# Minibinder variants against a SUF system NifU family protein

The binder covered a surface of the bacterial SUF system NifU family Fe-S cluster assembly protein where hydrophobic side chains on a helix near the N-terminus lie among aspartates and glutamates. An acidic stretch from much later in the target chain completed the site. The 63-residue minibinder met this surface with a helix, the loop leading into it and a neighboring strand.

Target sequence: MTAGKPAGIPEPQLDDLYQEIIFDHYRSPRNKGPMPDAMVSCQQDNPFCGDEITVELKVADGVVSDLMFDGRGCSISQASASMMTEELQGKPVDEALEFAAHFRGLMQGKDDDGEWDELGDLEALKGVTKFAVRVKCATLAWSTFAEAAGQASHDG

Starting binder sequence: GRVDVGNYTIKWFVRDRTAYVYVYDKRDPHRPIEVYTFKLKRNLKKLILVLRALRRRARRLDQ

A model of the two together, with the target as the first chain:
């Protein structure tokens, strides 16, 4: 018996709970806006769907001390960017880059050994892996971050 | 734990590293309308996600 429904529905349905989390980040984005004093500002777009993401950051003592995004696009790209800023802000730059690479791998079909259950809000993006076109939407902010953090590390 | 949102009550507890989450309609409080059960391996993040999503949905349906 799943989700308290009558017998005959075999699996729990997390899909609308995941959608609620995506909508939360889409309609109430975290850390969205300009960073006038950014150390690095990078922008990438997805030419197939028109998503545009700008990532701006500051690094202090090897840590991502400030992280903002801006731009436009589908709910998936915007929610993923919002989730990214909450996840990566405050991490050492090397750890943030490793996390970003790990998340991009999961989105691209890397074996999930229970990893999604440990990722907080990012779990809401698990279903996107089924749609190859949408994977680009979900990873755009993360690749933009990797570019920005790479520049910050070089300049520092 | 327990929270009431609009016409819904959400109850949960953790036992033996398994989270149990129950949703009730207050008009028929003796039987849950949804039940979620999942393992919690290294952290509580999935429980927090589920509870936050359920509270948001309950607020949306109450409007």
């Amino acid at each position: 018996m799943t989700a308290g429904k009558p017998a005959g529905i075999p699996e729990p349905q997390l899909d609308d709970l995941y959608q609620e989390i995506i909508f939360d980040h889409y309609r109430s984005p975290r850390n969205k806006g300009p960073m006038p004093d950014a150390m690095v500002s990078c922008q990438q777009d997805n030419p197939f769907c028109g998503d545009e993401i700008t990532v701006e950051l500051k690094v202090a003592d090897g840590v991502v001390s400030d992280l903002m995004f801006d731009g436009r696009g589908c709910s998936i790209s915007q929610a993923s960017a919002s989730m990214m800023t909450e996840e990566l802000q405050g991490k050492p730059v090397d750890e943030a880059l490793e996390f970003a690479a790990h998340f991009r791998g999961l989105m691209q079909g890397k074996d999930d050994d229970g990893e999604w259950d440990e990722l907080g809000d990012l779990e809401a993006l698990k279903g996107v892996t089924k749609f190859a076109v949408r994977v680009k939407c979900a990873t755009l902010a993360w690749s933009t971050f990797a570019e920005a953090a790479g520049q910050a590390s070089h300049d520092g | 734990g327990r929270v009431d949102v609009g016409n819904y009550t959400i109850k949960w507890f953790v036992r033996d590293r398994t989270a149990y989450v129950y949703v009730y309609d207050k008009r028929d409080p003796h039987r849950p309308i949804e039940v979620y059960t999942f393992k919690l391996k290294r952290n509580l993040k999935k429980l927090i996600l589920v509870l936050r999503a359920l509270r948001r949905r309950a607020r949306r349906l109450d409007q």

All structures and binding effects described here were computed rather than measured. Each round was made from, and compared with, the best design so far, called the reference.

## The hydrophobic patch and its borders

Round 1 paired Y36Q with N43K and came out far behind the starting design in the prediction. Binder Tyr36, on the strand, had rested against target Leu14 and Leu17, while Asn43 in the binder's loop had hydrogen-bonded to target Glu118. The variant could not be placed reliably, and neither swap could be blamed individually.

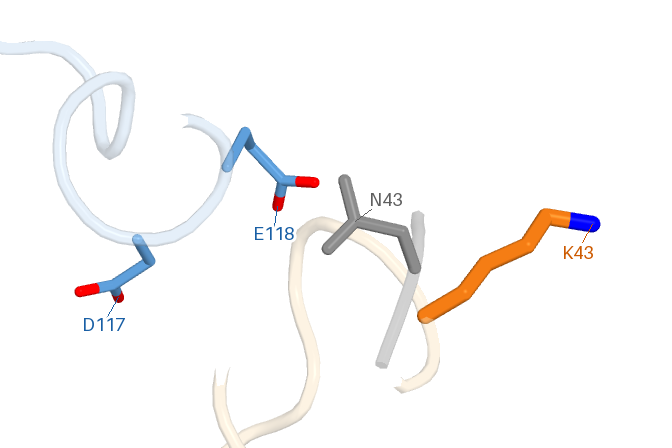
N43K overlaid on the reference pose, with the old side chain in gray, the new one in orange and target Asp117 and Glu118 in blue. Throughout, dashed lines are the polar contacts of just the one model drawn; a bond that most other predictions lack is treated as absent in the text.

In round 2, L49V was predicted to destabilize the complex severely. From the binder's helix, Leu49 had reached target Tyr18, Ile21 and Asp121. No dependable binding arrangement emerged with valine, which is shorter and less suited to a helix, and may have left this central patch poorly filled.

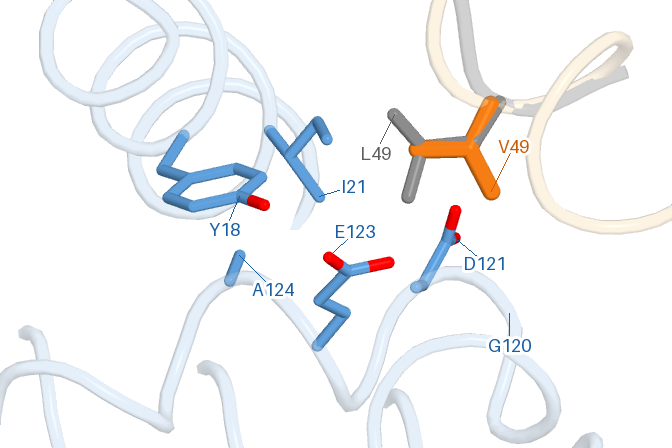
L49V among target Tyr18, Ile21, Gly120, Asp121, Glu123 and Ala124.

E34I, in round 3, fell far behind in the prediction. Glu34 on the binder's strand had lacked a steady partner, whereas isoleucine lay against target Pro12, and binder Ala53 picked up contact with target Glu20. These added contacts did not explain the setback.

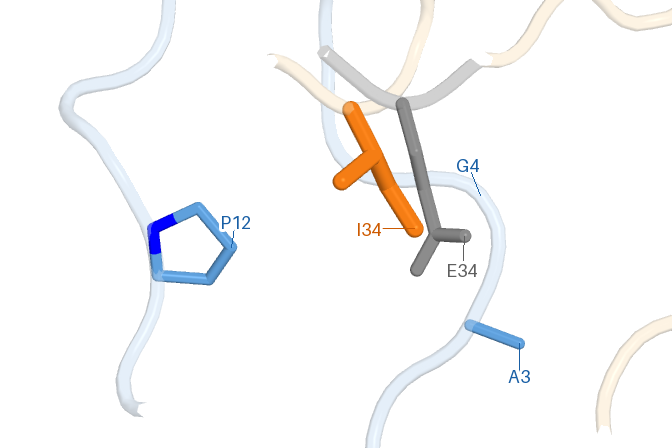
E34I with target Ala3, Gly4 and Pro12.

Round 4 combined R42K and K46E, which were predicted to destabilize the complex greatly. The binder's loop residue Arg42 had leaned on target Glu118, and its helix residue Lys46 had formed salt bridges with target Asp117 and Glu123. The variant's placement was uncertain. Repulsion between the new glutamate and those acids was a plausible cause, but K46E was never tested alone.

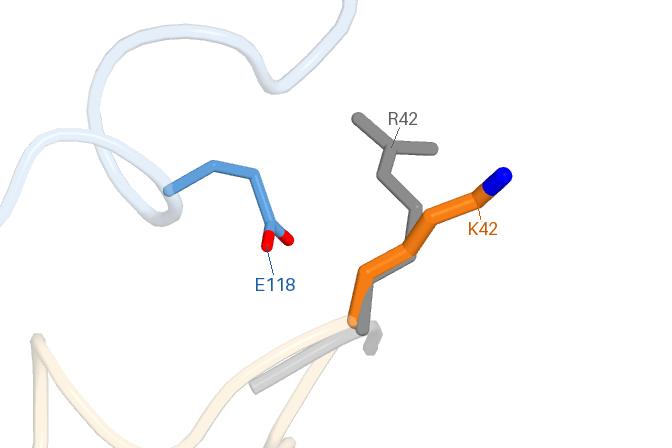
R42K overlaid on the reference pose beside target Glu118.

With V35H and R57H, round 5 also came out far behind in the prediction. Binder Val35 on the strand had only grazed target Gly4, and binder Arg57 on the helix had lain against target Glu20. Without a trustworthy model of the variant, the cause stayed open. The starting design remained the reference.

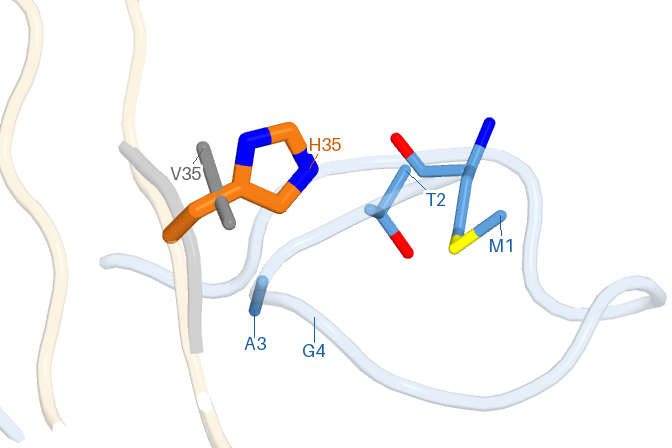
V35H overlaid on the reference pose near target Met1, Thr2, Ala3 and Gly4.

## The helix and loop along the acidic rim

Round 6 introduced R56L, which was predicted to stabilize the complex. On the binder's helix, Arg56 had formed salt bridges with target Glu20 and Asp24 and a hydrogen bond to the backbone of the former. Leucine kept touching both acids and also reached target Ile21, suggesting that nonpolar coverage was worth more here than exposed charge pairs. Elsewhere, binder Lys45 gained a hydrogen bond to the backbone of target Glu118, while binder Val50 left target Leu17. R56L was carried forward.

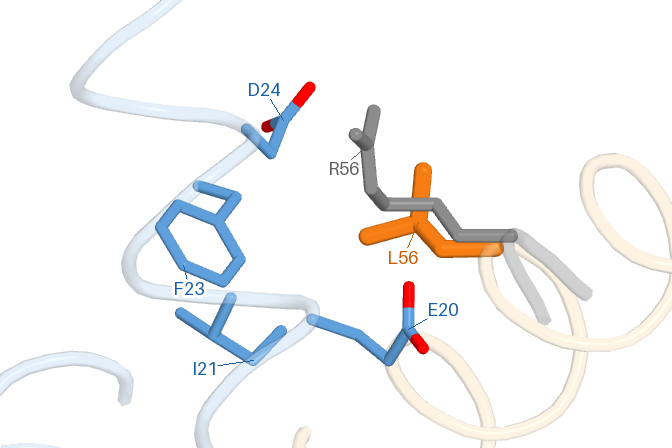
R56L facing target Glu20, Ile21, Phe23 and Asp24.

N43S came out ahead in the prediction in round 7 and joined the reference. In the design carrying R56L, binder Asn43 had only brushed target Asp117 and Glu118. Serine hydrogen-bonded to that glutamate, while binder Arg42 exchanged a salt bridge to it for a hydrogen bond from its own backbone. The smaller polar side chain may have fitted better where the loop enters the helix.

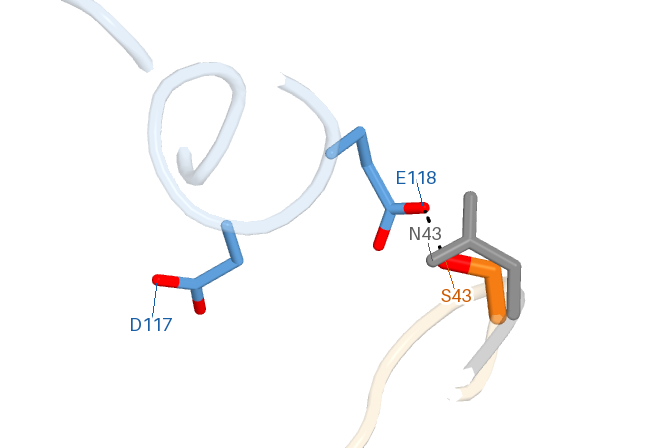
N43S next to target Asp117 and Glu118.

Round 8 brought R52K together with D62S, and the pair was predicted to stabilize the complex. Binder Arg52 had bridged to target Asp24 and Asp121 but sat near the positive charge of target Arg30. Lysine kept the bridge to target Asp121 and settled against target Ile21, possibly easing repulsion while adding packing. Binder position 62, at the helix's far end, had no steady partner before or after.

Farther away, binder Pro32 and Glu34 met target Ile9 and Pro12, respectively, and binder Val35 formed a backbone hydrogen bond with target Pro10. Both swaps entered the reference, their separate contributions unknown.

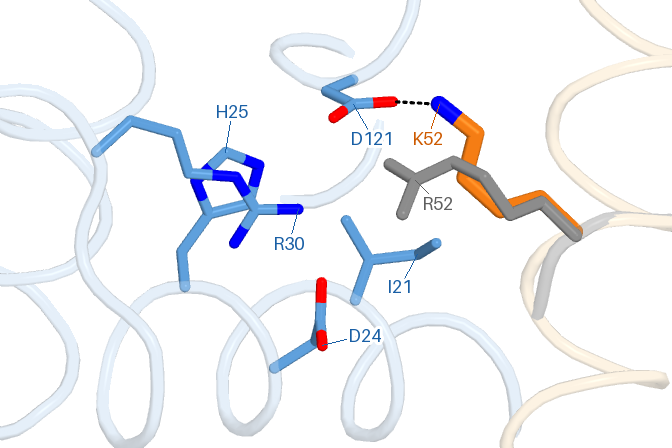
R52K with target Ile21, Asp24, His25, Arg30 and Asp121.

S43N and L56S, in round 9, came out far behind in the prediction. Binder Ser56 hydrogen-bonded to target Glu20 but lacked leucine's packing against target Ile21 and Asp24, and binder Leu49 also lost that isoleucine. Binder Asn43 hydrogen-bonded to target Glu118 as serine had, so that bond alone could not explain the earlier preference for serine.

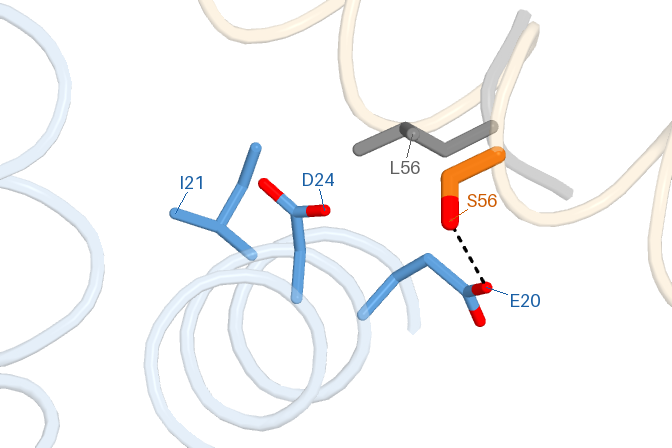
L56S beside target Glu20, Ile21 and Asp24.

In round 10, R42L left predicted stability about unchanged and was not kept. Binder Arg42 had formed a salt bridge with target Glu115 and rested on target Glu118. Leucine preserved only the packing, which suggested that the charge was dispensable. The backbone bond between binder Val35 and target Pro10 also disappeared without evident cost.

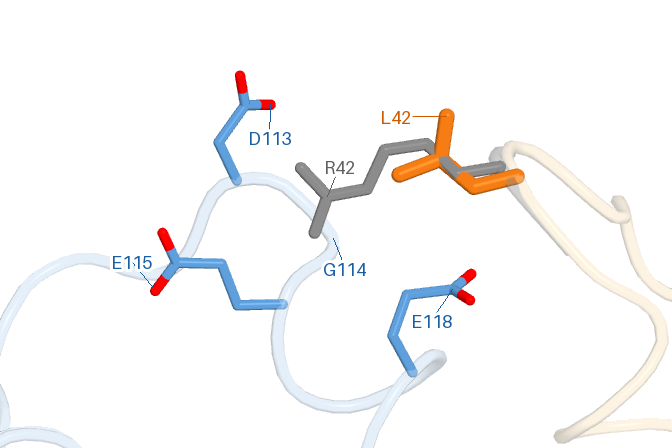
R42L near target Asp113, Gly114, Glu115 and Glu118.

Round 11 tested L56S alone, and it was predicted to destabilize the complex. Serine again traded leucine's broad coverage for contact and a hydrogen bond with target Glu20 only, and the binder shifted, losing touch with target Ile9 and Pro12. Serine was probably too small and polar for the site. The milder penalty than in round 9 implied that S43N had contributed there.

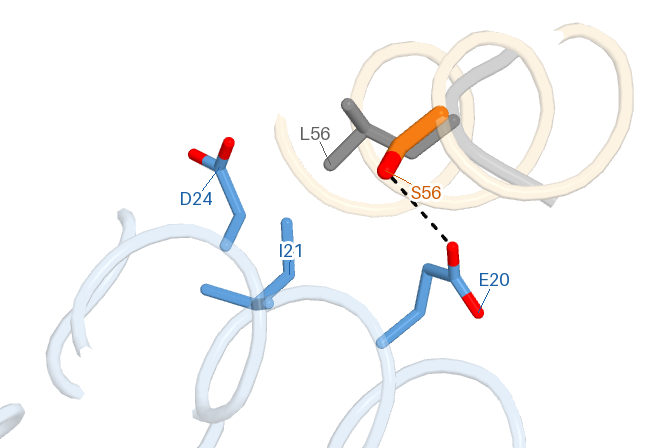
L56S with target Glu20, Ile21 and Asp24.

R57F put round 12 behind the reference in the prediction. At this binder helix position, both arginine and phenylalanine lay against target Glu20, but the ring offered no positive charge to complement the acid, a possible reason for the decline. The binder also lost contacts with target Ile9 and Pro10.

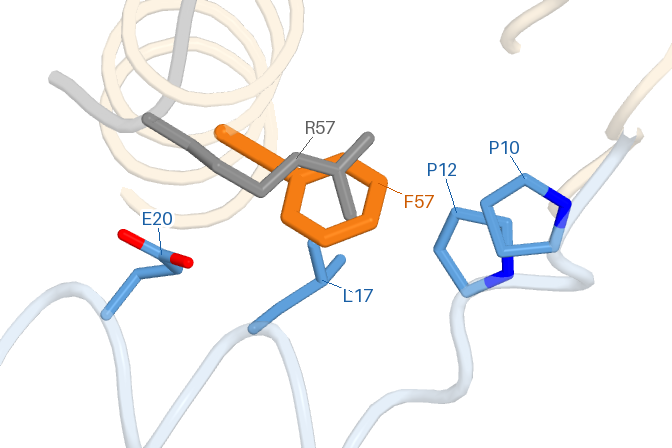
R57F among target Pro10, Pro12, Leu17 and Glu20.

Round 13, carrying R31L and L54Y, was predicted to destabilize the complex. Binder loop position 31 had no steady partner in either form, and Tyr54 on the binder's helix touched target Leu17 as leucine had. The strand lost contacts with target Pro10, Glu11 and Pro12, although binder Arg57 gained a salt bridge to target Glu20. Tyrosine's bulk may have disturbed the strand, but its effect was not isolated.

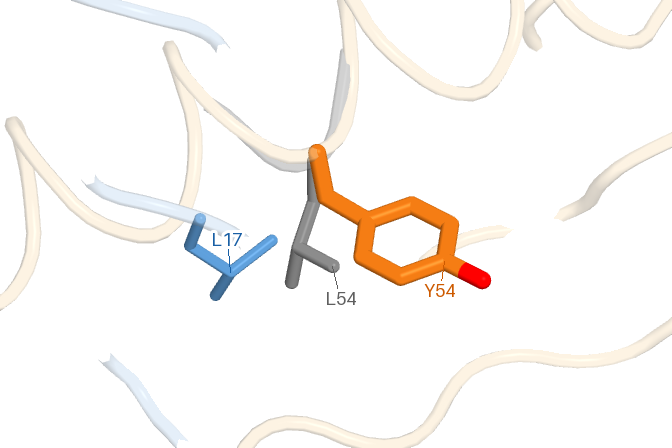
L54Y against target Leu17.

## The strand and the edges of the site

I33V, in round 14, came out about level in the prediction and was not adopted. Ile33 on the binder's strand had only skimmed target Ile9 and Pro10, and the shorter valine made no steady contact. Binder Pro32 and Val35 also lost contacts with that target segment, suggesting that such losses alone did not explain the earlier penalties.

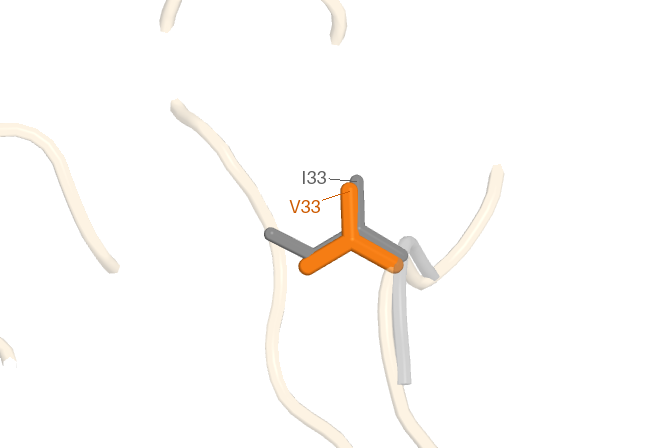
I33V, with no target residue near enough to be drawn.

Round 15 made the swap E34F, with no clear change in predicted stability. Phenylalanine rested on target Pro12, as binder Glu34 had. Binder Arg57 gained salt bridges to target Asp16 and Glu20, while binder Leu49 lost target Asp121. Aromatic rings often pair well with proline, but no net benefit appeared, and the reference stood.

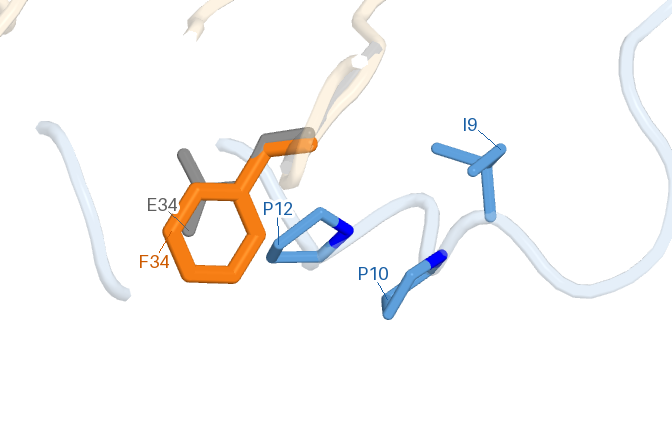
E34F alongside target Ile9, Pro10 and Pro12.

In round 16, L56H came out behind in the prediction. Where binder Leu56 had spanned target Glu20, Ile21 and Asp24, histidine touched only the aspartate, and contacts with target Ile9 and Pro12 were lost elsewhere. Like arginine and serine, histidine missed target Ile21, supporting the inference that leucine's advantage lay in hydrophobic packing.

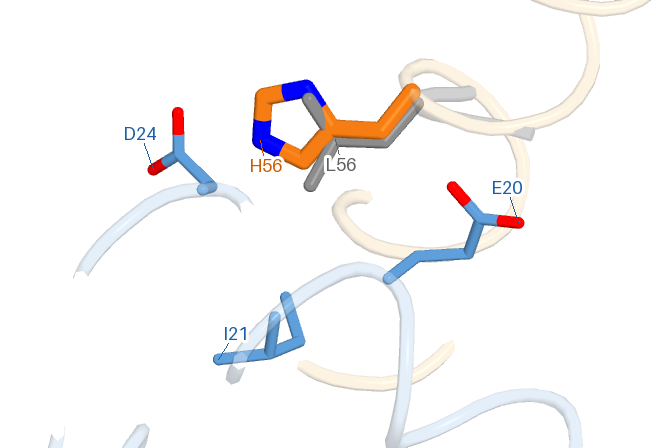
L56H facing target Glu20, Ile21 and Asp24.

E34Y was predicted to be roughly neutral in round 17 and was left out. Tyrosine kept the contact that binder Glu34 had made with target Pro12, and binder Tyr20, Tyr22 and Arg31 newly met target Gly4, Pro6 and Ile9, respectively. Covering more of this possibly flexible end of the target seemed to add little.

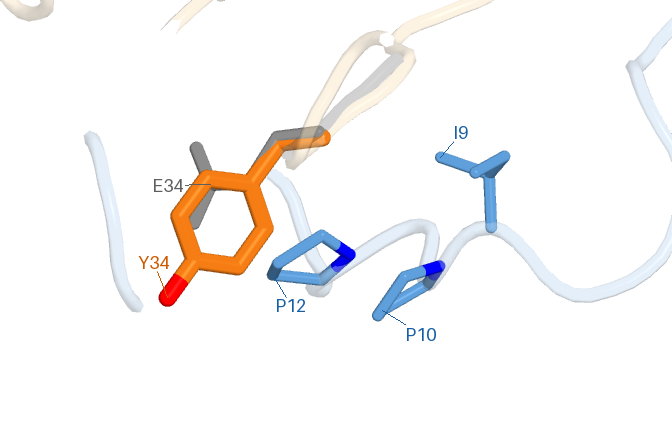
E34Y with target Ile9, Pro10 and Pro12.

K41R, in round 18, ran about even with the reference in the prediction and was not retained. Lys41 in the binder's loop had scarcely reached target Gly114 and Asp117. Arginine lay against that glycine and formed a salt bridge with target Asp113 and a hydrogen bond to its backbone. Competition from water at this edge may have offset the new bonds.

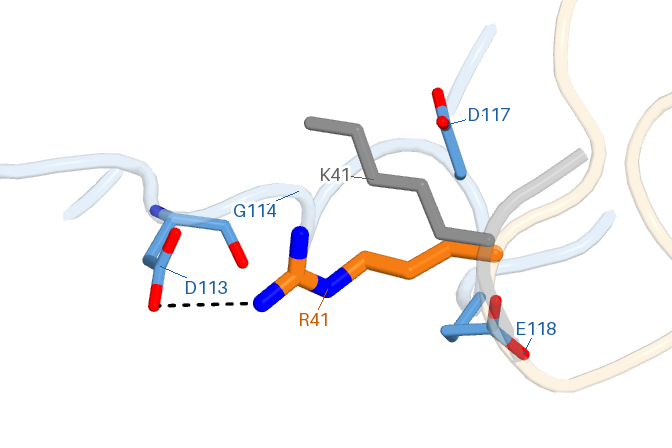
K41R near target Asp113, Gly114, Asp117 and Glu118.

## The interface as a whole

The best design overall was the reference from round 8, carrying N43S, R52K, R56L and D62S. It came out far ahead of the start in the prediction, with a confidently modelled interface.

Final binder sequence: GRVDVGNYTIKWFVRDRTAYVYVYDKRDPHRPIEVYTFKLKRSLKKLILVLKALRLRARRLSQ

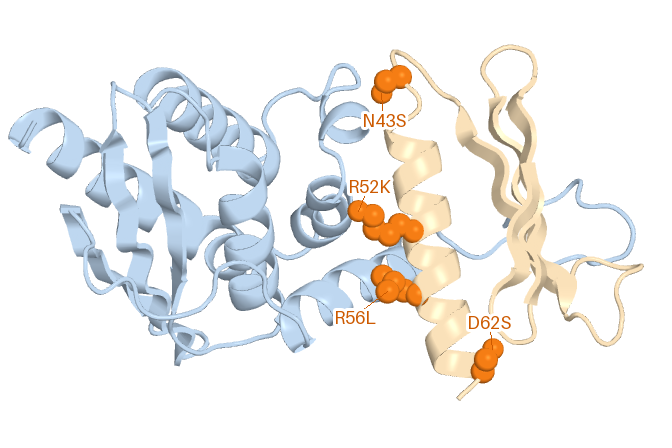
The final complex, with the target in pale blue, the binder in pale orange and side chains differing from the start as orange spheres.

The predictions favored a nonpolar binder face over target Leu14, Leu17, Tyr18 and Ile21, supplied by binder Tyr36, Leu49, Ala53, Leu54 and Leu56. The clearest evidence was for leucine at binder positions 49 and 56. Around this center, the favored design met target acids with positive charges: binder Lys46 with target Asp117 and Glu123, binder Lys52 with target Asp121, and binder Arg57 and Arg60 with target Glu20. A small hydrogen-bonding serine was preferred at binder position 43, facing target Glu118.

The predictions argued against valine at binder position 49, polar or charged side chains at 56, phenylalanine at 57 and, in the starting design, isoleucine at 34. Paired swaps also cautioned, less conclusively, against losing the ring at binder position 36, placing an acid at 46 or enlarging 54. Binder positions 33, 41 and 42 tolerated the single swaps tried, and 34 accepted aromatic rings, but extra contacts at these margins brought no predicted gain in binding.